Q: The target is an RloB family protein from Streptomyces: MREARKRLLVVCGALVTESAYLRGLRAHAANPAVALRVVERPCAPTQLVSYTADLRDRSPGDFDEAWYVFDIDEFRDVPRAVSDAIRRDVKVAVSNPCFELWLLLHFTDHGAYAESYARLLPHLTKHLPRYDKARLDFRHFADGRHDAVRRAKTLSPEGKEHEVNPSSGVWRLAEEVAGPPRG

The starting minibinder is: MKKLFKFAGIENLKEKIESEDGFITVEIKFSIPKKNMKKYYKNLDKLIEELIEEYAKELSKKYKIKIEGVSYSIVEKEKGNKVDFEIVISFPLK

The two are predicted to dock like this:
């Protein structure tokens, strides 16, 4: 008999990029103590907190943690979405302004204010000229993933990413998906 | 696998098996009509456990090893009136 897996439910508010990264990270880490379920559901952050909580509750005991992943530049009522998540016991991984900030941190520090995806893309393509968010290949990020965690921690206090540009809370989710190190 | 997929009314079933970096990776893709999701969602965890057991048995025989420490992920993508699934199971070869 094996010990129970930590079962993570992750709802992504954007298509393709986030789910491809998380699936790739799980496959790379291959930690038997973690099971990952990712659901892509693009809609407003407050709707997705409720959706995520309802999905978790439809299957009582099937999930240990429920997460919602979103980019701050898509919505204006993010503080309410964060407070609703706390009330519903849903964890959030916010990228400010967008997920590509988290990806960039795999290659370099980046602390300069970034208004949008368009402002970050040239920095990312400098390191990854063939970057295609519709065809994310986790192998390009594997070597830098521990550096990305360290860099993300220096940009924002935990839980304040929606208030700090640039930042990303994805590092917390990435550590859960990879599972605890053994040594 | 065939038994549950026949019963489930699953569409566009595809299977891919690769060997890389000390793992055998089994990737299974299929679609389910949205109207059928409640029924299949209730049984999905059981389906995953059965898939793991069947592939582990086959791979243990083929490589003459004991398969332990299996990990997996499921990605669900809503597409119109269907939901696309991508299941990836990683079997270590050690």
């Amino acid at each position: 008999m094996r010990e129970a897996r930590k079962r993570l439910l992750v709802v992504c508010g954007a298509l393709v990029t986030e789910s491809a990264y998380l699936r790739g990270l799980r496959a790379h880490a291959a930690n038997p103590a973690v099971a990952l379920r990712v659901v892509e559901r693009p809609c407003a952050p407050t709707q997705l907190v409720s959706y995520t909580a309802d999905l978790r509750d439809r299957s009582p005991g099937d999930f240990d943690e429920a997460w919602y992943v979103f980019d701050i530049d898509e919505f204006r009522d993010v503080p309410r979405a964060v407070s609703d998540a706390i009330r519903r016991d849903v964890k959030v991984a916010v990228s400010n302004p967008c997920f590509e900030l988290w990806l960039l941190l795999h290659f370099t520090d980046h602390g300069a204010y970034a208004e949008s995806y368009a402002r970050l893309l040239p920095h990312l393509t400098k390191h990854l000229p063939r970057y295609d968010k519709a065809r994310l290949d986790f192998r390009h990020f594997a070597d830098g993933r521990h550096d990305a965690v360290r860099r993300a921690k220096t940009l924002s206090p935990e839980g304040k990413e929606h208030e700090v540009n640039p930042s990303s809370g994805v590092w917390r989710l990435a550590e859960e998906v990879a599972g605890p190190p053994r040594g | 696998m065939k038994k549950l997929f026949k019963f489930a009314g699953i569409e566009n079933l595809k299977e891919k098996i690769e060997s890389e970096d000390g793992f055998i990776t089994v990737e299974i893709k299929f679609s389910i009509p949205k109207k059928n999701m409640k029924k299949y969602y209730k049984n999905l965890d059981k389906l995953i456990e059965e898939l793991i057991e069947e592939y582990a048995k086959e791979l243990s025989k083929k490589y003459k090893i004991k398969i332990e420490g299996v990990s997996y992920s499921i990605v669900e993508k809503e597409k119109g009136n269907k939901v696309d699934f991508e299941i990836v199971i990683s079997f270590p070869l050690k």

A: All structures and binding outcomes here are computed predictions, not measurements.

Q: The first step swaps binder strand residues: I74L, E76R and E86R. I74 and E76 pair with the target's L36–E40 backbone, while E76 and E86 salt-bridge its R37 and R23. Is binding expected to hold, rise or fall?

A: Likely to fall sharply, with no reliable pose. Placing arginines opposite arginines probably causes repulsion.

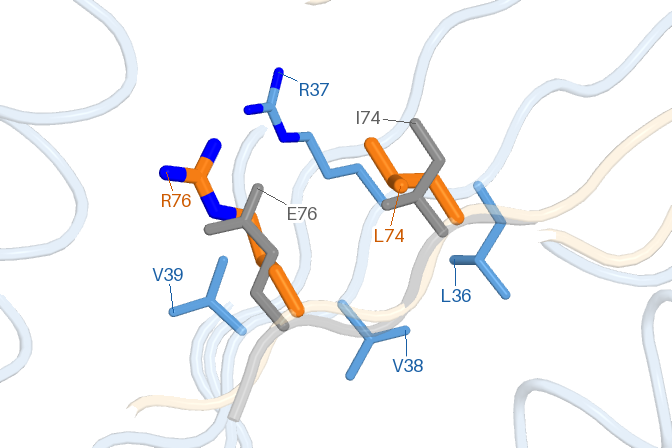
E76R and I74L on the starting pose near target L36–V39, with old side chains gray, new ones orange and target residues blue. In every panel, a dashed line is a polar contact in that particular model; the description keeps to bonds found in a majority of the models.

Q: Do Y41D, S73K and E76Y leave binding unchanged? Helix residue Y41 touches target L55, and strand residue S73 touches target R26 and L36.

A: No, predicted binding plummets, and no pose is convincing. Charging partly hydrophobic contacts and removing E76's salt bridge could both contribute.

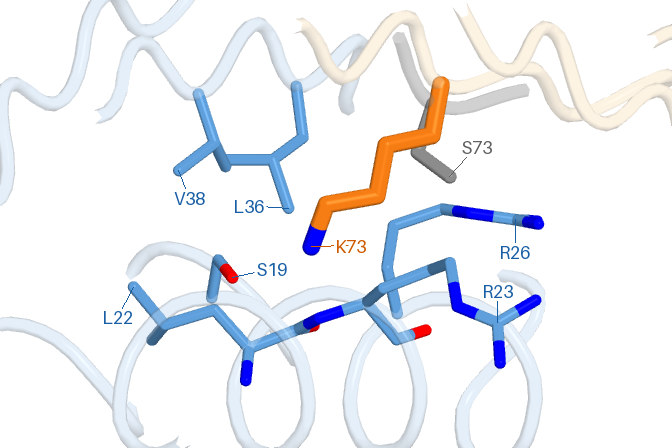
S73K on the starting pose near target R23, R26, L36 and V38.

Q: What is expected from G69S, V70E, Y72W and E76S? Loop residue G69 grazes target A30 and P32, V70's backbone bonds to target R5, and Y72 lies against target R5 and A35.

A: Probably much diminished binding, without a dependable pose. E76's charge goes again, but the swaps cannot be separated.

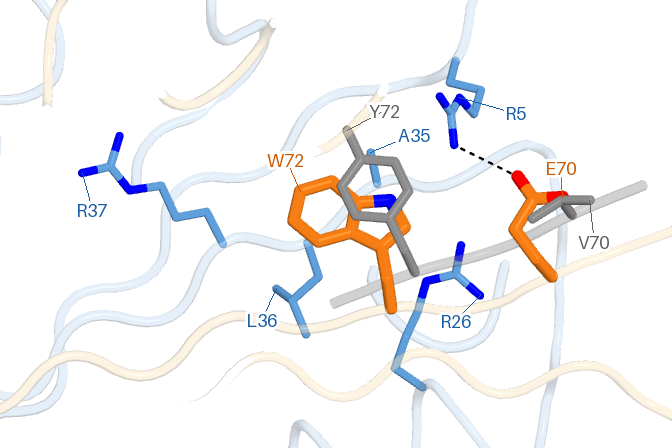
Y72W and V70E near target R5, A35 and L36.

Q: How do K42H, V70A and S73I look? Loop residue K42 has no lasting contact; V70 and S73 sit as before.

A: Promising: predicted binding improves, making this the incumbent. H42 stays free, A70 keeps the backbone bond, and I73 touches target R23, R26, L36 and V38. Isoleucine suits strands and plausibly fills this patch of hydrophobic residues and arginine stems, though it is not tested alone.

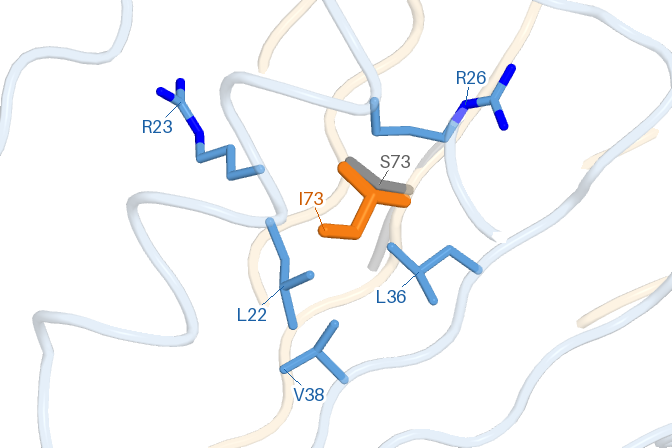
S73I near target R23, R26, L36 and V38.

Q: Is Y72D harmful or helpful? Besides its packing, Y72 now hydrogen-bonds to target R7 and the L36 backbone.

A: Harmful, the prediction says. D72 salt-bridges target R5, but the ring's contacts go, as do binder E49's bridges to target R5 and R7. One new charge pair apparently cannot replace that network.

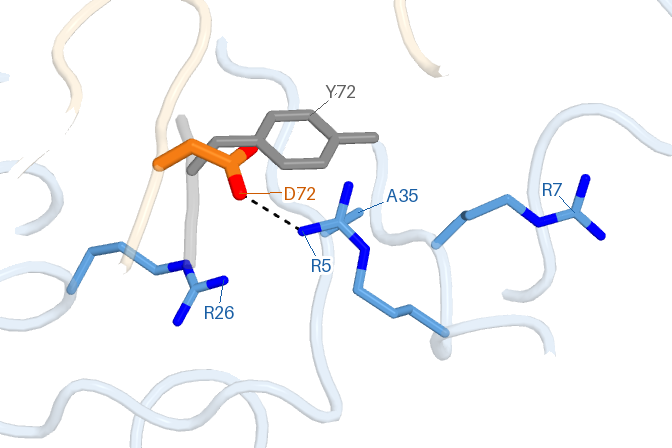
Y72D near target R5, R7, R26 and A35.

Q: Y41 hydrogen-bonds to target R37 and touches L55. Should Y41F keep, gain or lose binding?

A: Likely to gain, and it joins the incumbent. F41 nestles against target R37, L55 and F63, with a backbone bond to R37. Dropping the hydroxyl seems to suit this largely hydrophobic spot.

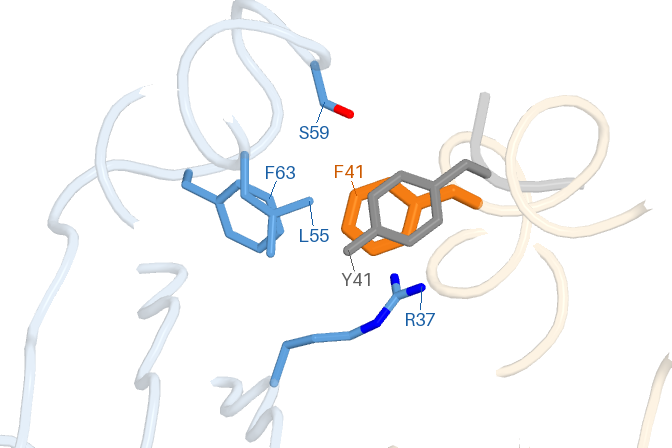
Y41F near target R37, L55 and F63.

Q: Do F23S, L44Q and E86D leave binding as it is? Strand residue F23 touches target A30, helix residue L44 touches target R37, and E86 bridges target R23.

A: No, modelled binding drops steeply. D86 keeps the bridge, but S23 only grazes the target, Q44 disengages, and binder F41 leaves target L55. Lost hydrophobic packing is the likely cost.

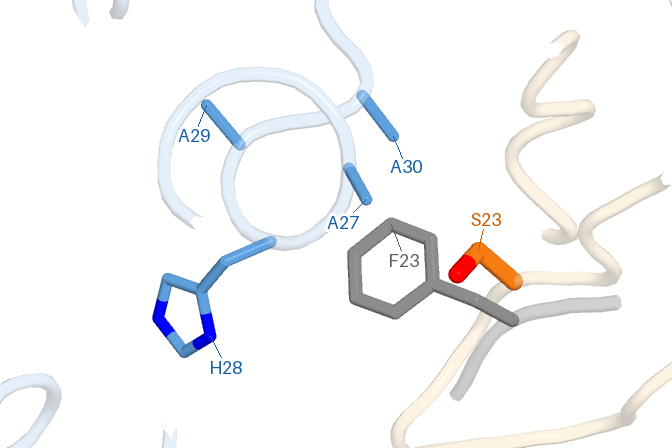
F23S near target A27–A30.

Q: What should A70I, I74P and E76D do? A70's backbone bonds to target R5, while I74 and E76 pair with the target's strand and contact its R37.

A: Probably weaken binding greatly; no credible pose emerges. Proline lacks the backbone hydrogen that strand pairing needs, making it a natural suspect.

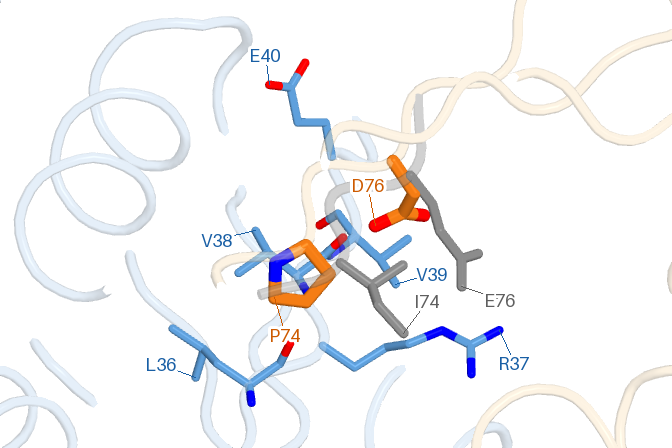
E76D and I74P on the incumbent's pose near target L36–E40.

Q: How do E27F, F41H, L44I and Y72R look? E27 salt-bridges target R23, F41 and L44 flank target R37, and Y72 contacts target R5 and R7.

A: Very poor; predicted binding deteriorates and the pose is uncertain. A bridge disappears and another arginine approaches a positive surface, either of which might hurt.

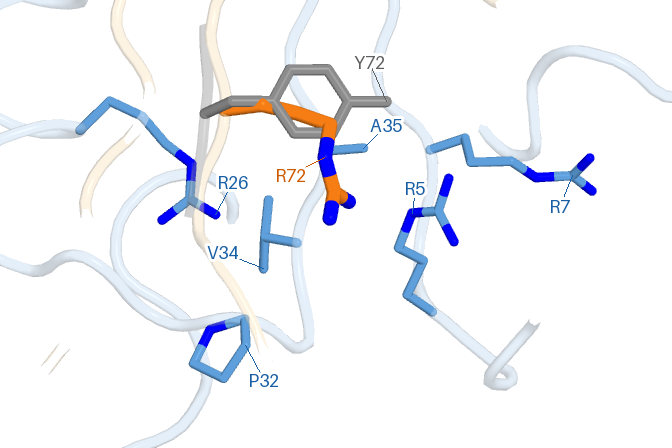
Y72R near target R5, R7 and A35.

Q: Are F41H, E76N and S90V harmful or helpful? F41 and E76 both contact target R37; strand residue S90 skims target A27 and A30.

A: Very harmful in the prediction, with no trustworthy pose. A more polar ring and a lost negative charge may both undermine the grip around target R37.

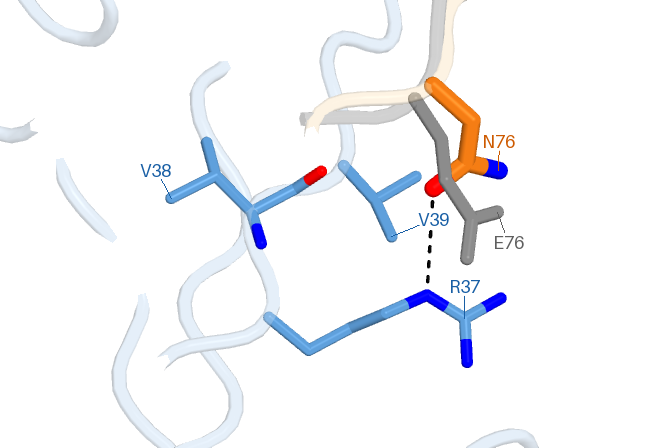
E76N near target R37, V38 and V39.

Q: Next come I28L, D45N, E53D and G69K. Only helix residue D45 has steady contacts, bridging target R7 and R37. Is binding expected to hold, rise or fall?

A: Likely to rise greatly, and all four enter the incumbent. N45 bonds to the backbone of target D62, D53 bridges target R2, K69 brushes target P32, and L28 makes no steady contact. Binder E49 and I52 also engage target R2, while contacts with R7 fade. The helix's new hold on R2 may explain the gain, but no swap is isolated.

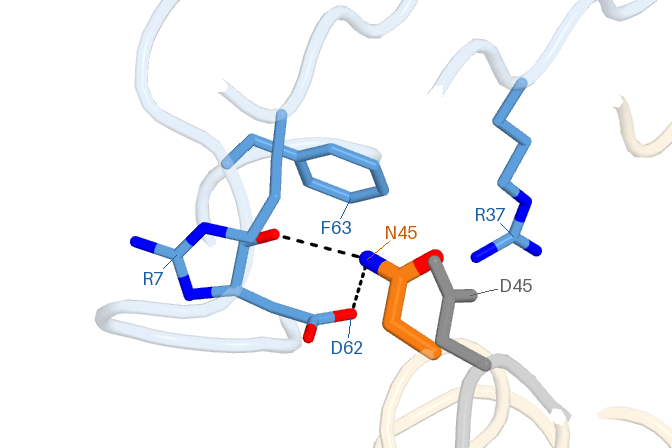
D45N near target R7, R37, D62 and F63.

Q: Do E49Q, I52Y and S90K leave binding unchanged? E49 bridges target R2 and R5, I52 touches that R2, and S90 now hydrogen-bonds to target R26.

A: No, predicted binding goes far down. Q49 and Y52 meet target M1 instead, K90 touches target A27, and binder D53 loses its bridge. The hold on target R2 seems to unravel.

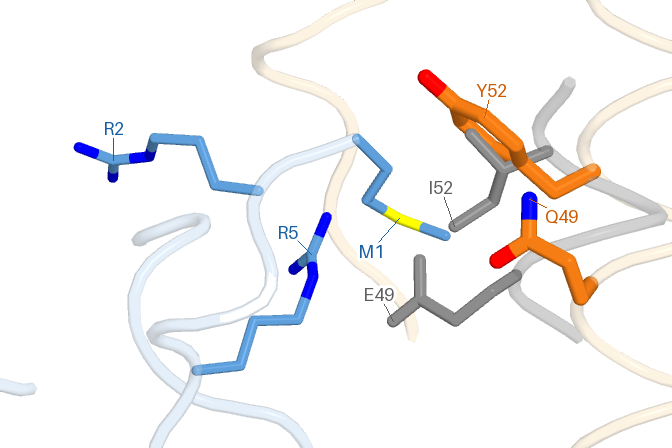
E49Q and I52Y near target M1, R2 and R5.

Q: What is expected from D53S, I73V, I74A and V88A? D53 bridges target R2, I73 and I74 cover target L36–V38, and V88 grazes target R26.

A: Probably much weaker binding. S53 and A88 disengage, V73 misses target V38, and A74 keeps its backbone bonds but leaves target R37. Strand pairing alone appears insufficient.

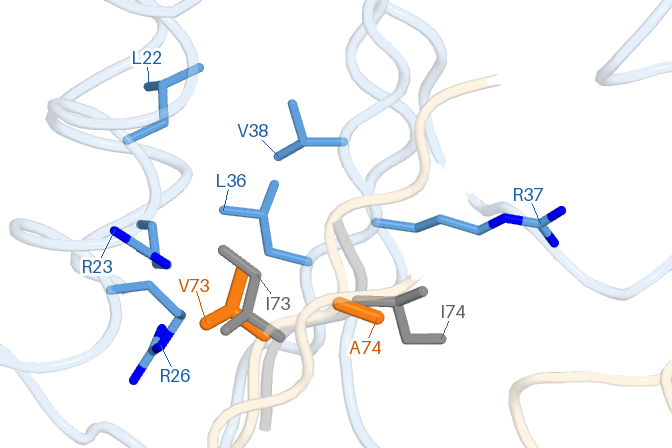
I73V and I74A near target R23, R26 and L36–V38.

Q: How does F41M look? F41 currently rests against target R37, L55 and R58.

A: Unremarkable: predicted binding is about the same, and F41 stays. M41 retains only target L55, suggesting that hydrophobic contact there matters more than a ring.

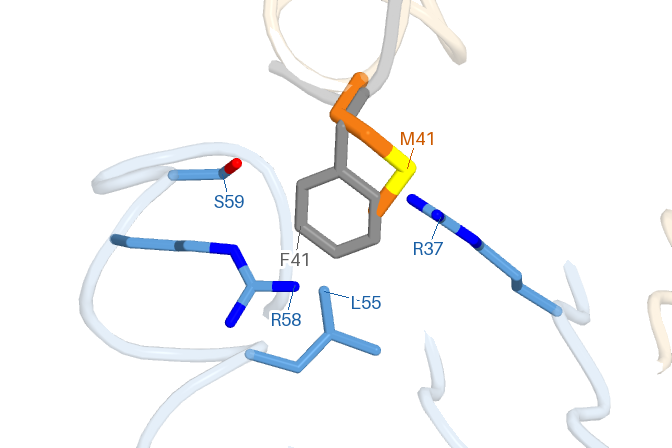
F41M near target R37, L55 and R58.

Q: Are I67L, E78K and E86D harmful or helpful? Loop residue I67 brushes target R2, while E78 and E86 bridge target R41 and R23.

A: Harmful, as modelled. L67 and D86 keep those contacts, but K78 loses its bridge, and binder S71 and S90 lose their bonds to target R26. The charge reversal is a plausible cause.

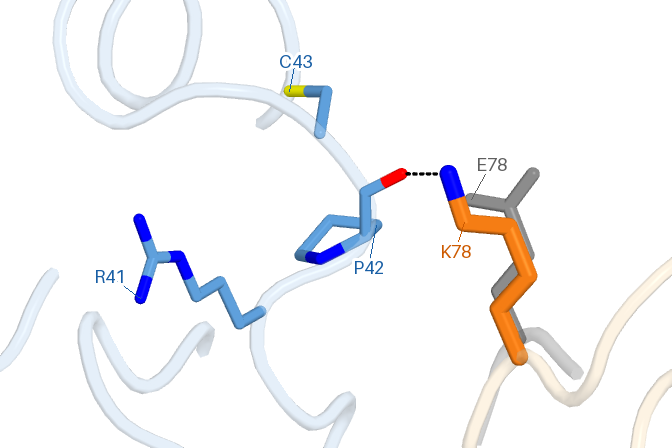
E78K near target R41, P42 and C43.

Q: Should F23R, H42S, I52W and S71Q keep, gain or lose binding? F23 and S71 touch target A30, S71 bonds to target R26, H42 skims target R58, S59 and D62, and I52 touches target R2.

A: Likely to lose a great deal. W52 and Q71 add contacts, but R23 and S42 of the binder offer little, and its E49 loses both bridges and N45 its bond. Tryptophan may crowd out the charge pairs.

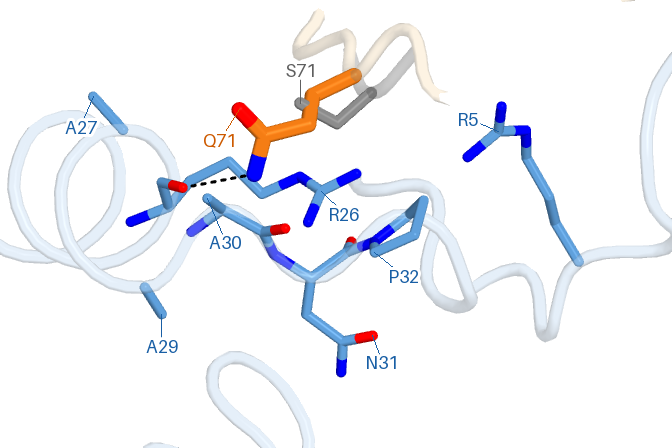
S71Q near target R26 and A30.

Q: Do L44A, I52L and K69A leave binding as it is? They replace residues touching target R37, R2 and, faintly, P32, respectively.

A: No, predicted binding falls steeply. All three new residues make only glancing contact, and binder S90 loses its bond to target R26. Looser packing against the arginines probably contributes.

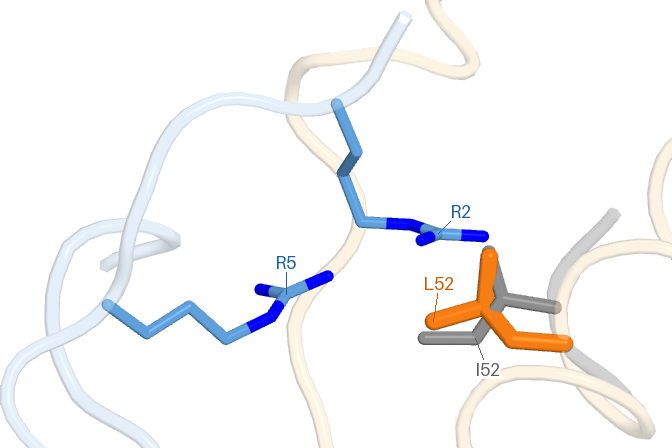
I52L near target R2 and R5.

Q: Which design is best overall?

A: The incumbent, predicted to bind far better than the start, carries I28L, Y41F, K42H, D45N, E53D, G69K, V70A and S73I: MKKLFKFAGIENLKEKIESEDGFITVELKFSIPKKNMKKYFHNLNKLIEELIDEYAKELSKKYKIKIEKASYIIVEKEKGNKVDFEIVISFPLK

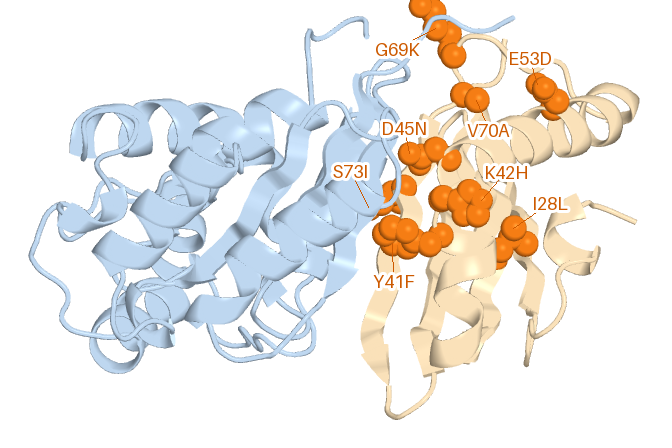
The final complex, with the target pale blue, the binder pale orange and changed side chains as orange spheres.

Q: What does this target want from a binder?

A: The predictions favor a strand pairing with the target's L36–E40 through binder I74 and E76, with acids facing its arginines: E49 toward R2 and R5, D53 toward R2, E76 toward R37, E78 toward R41 and E86 toward R23. They also favor hydrophobic packing from binder F23, L44, I52, I73 and I74, tyrosine at 72, and phenylalanine or methionine at 41. Small polar N45, S71 and S90 supply hydrogen bonds.

They disfavor neutralizing or reversing those acids, shrinking the packing residues, aromatics at 52 and proline in the pairing strand. Most of this rests on combined swaps; only positions 41 and 72 are tested alone.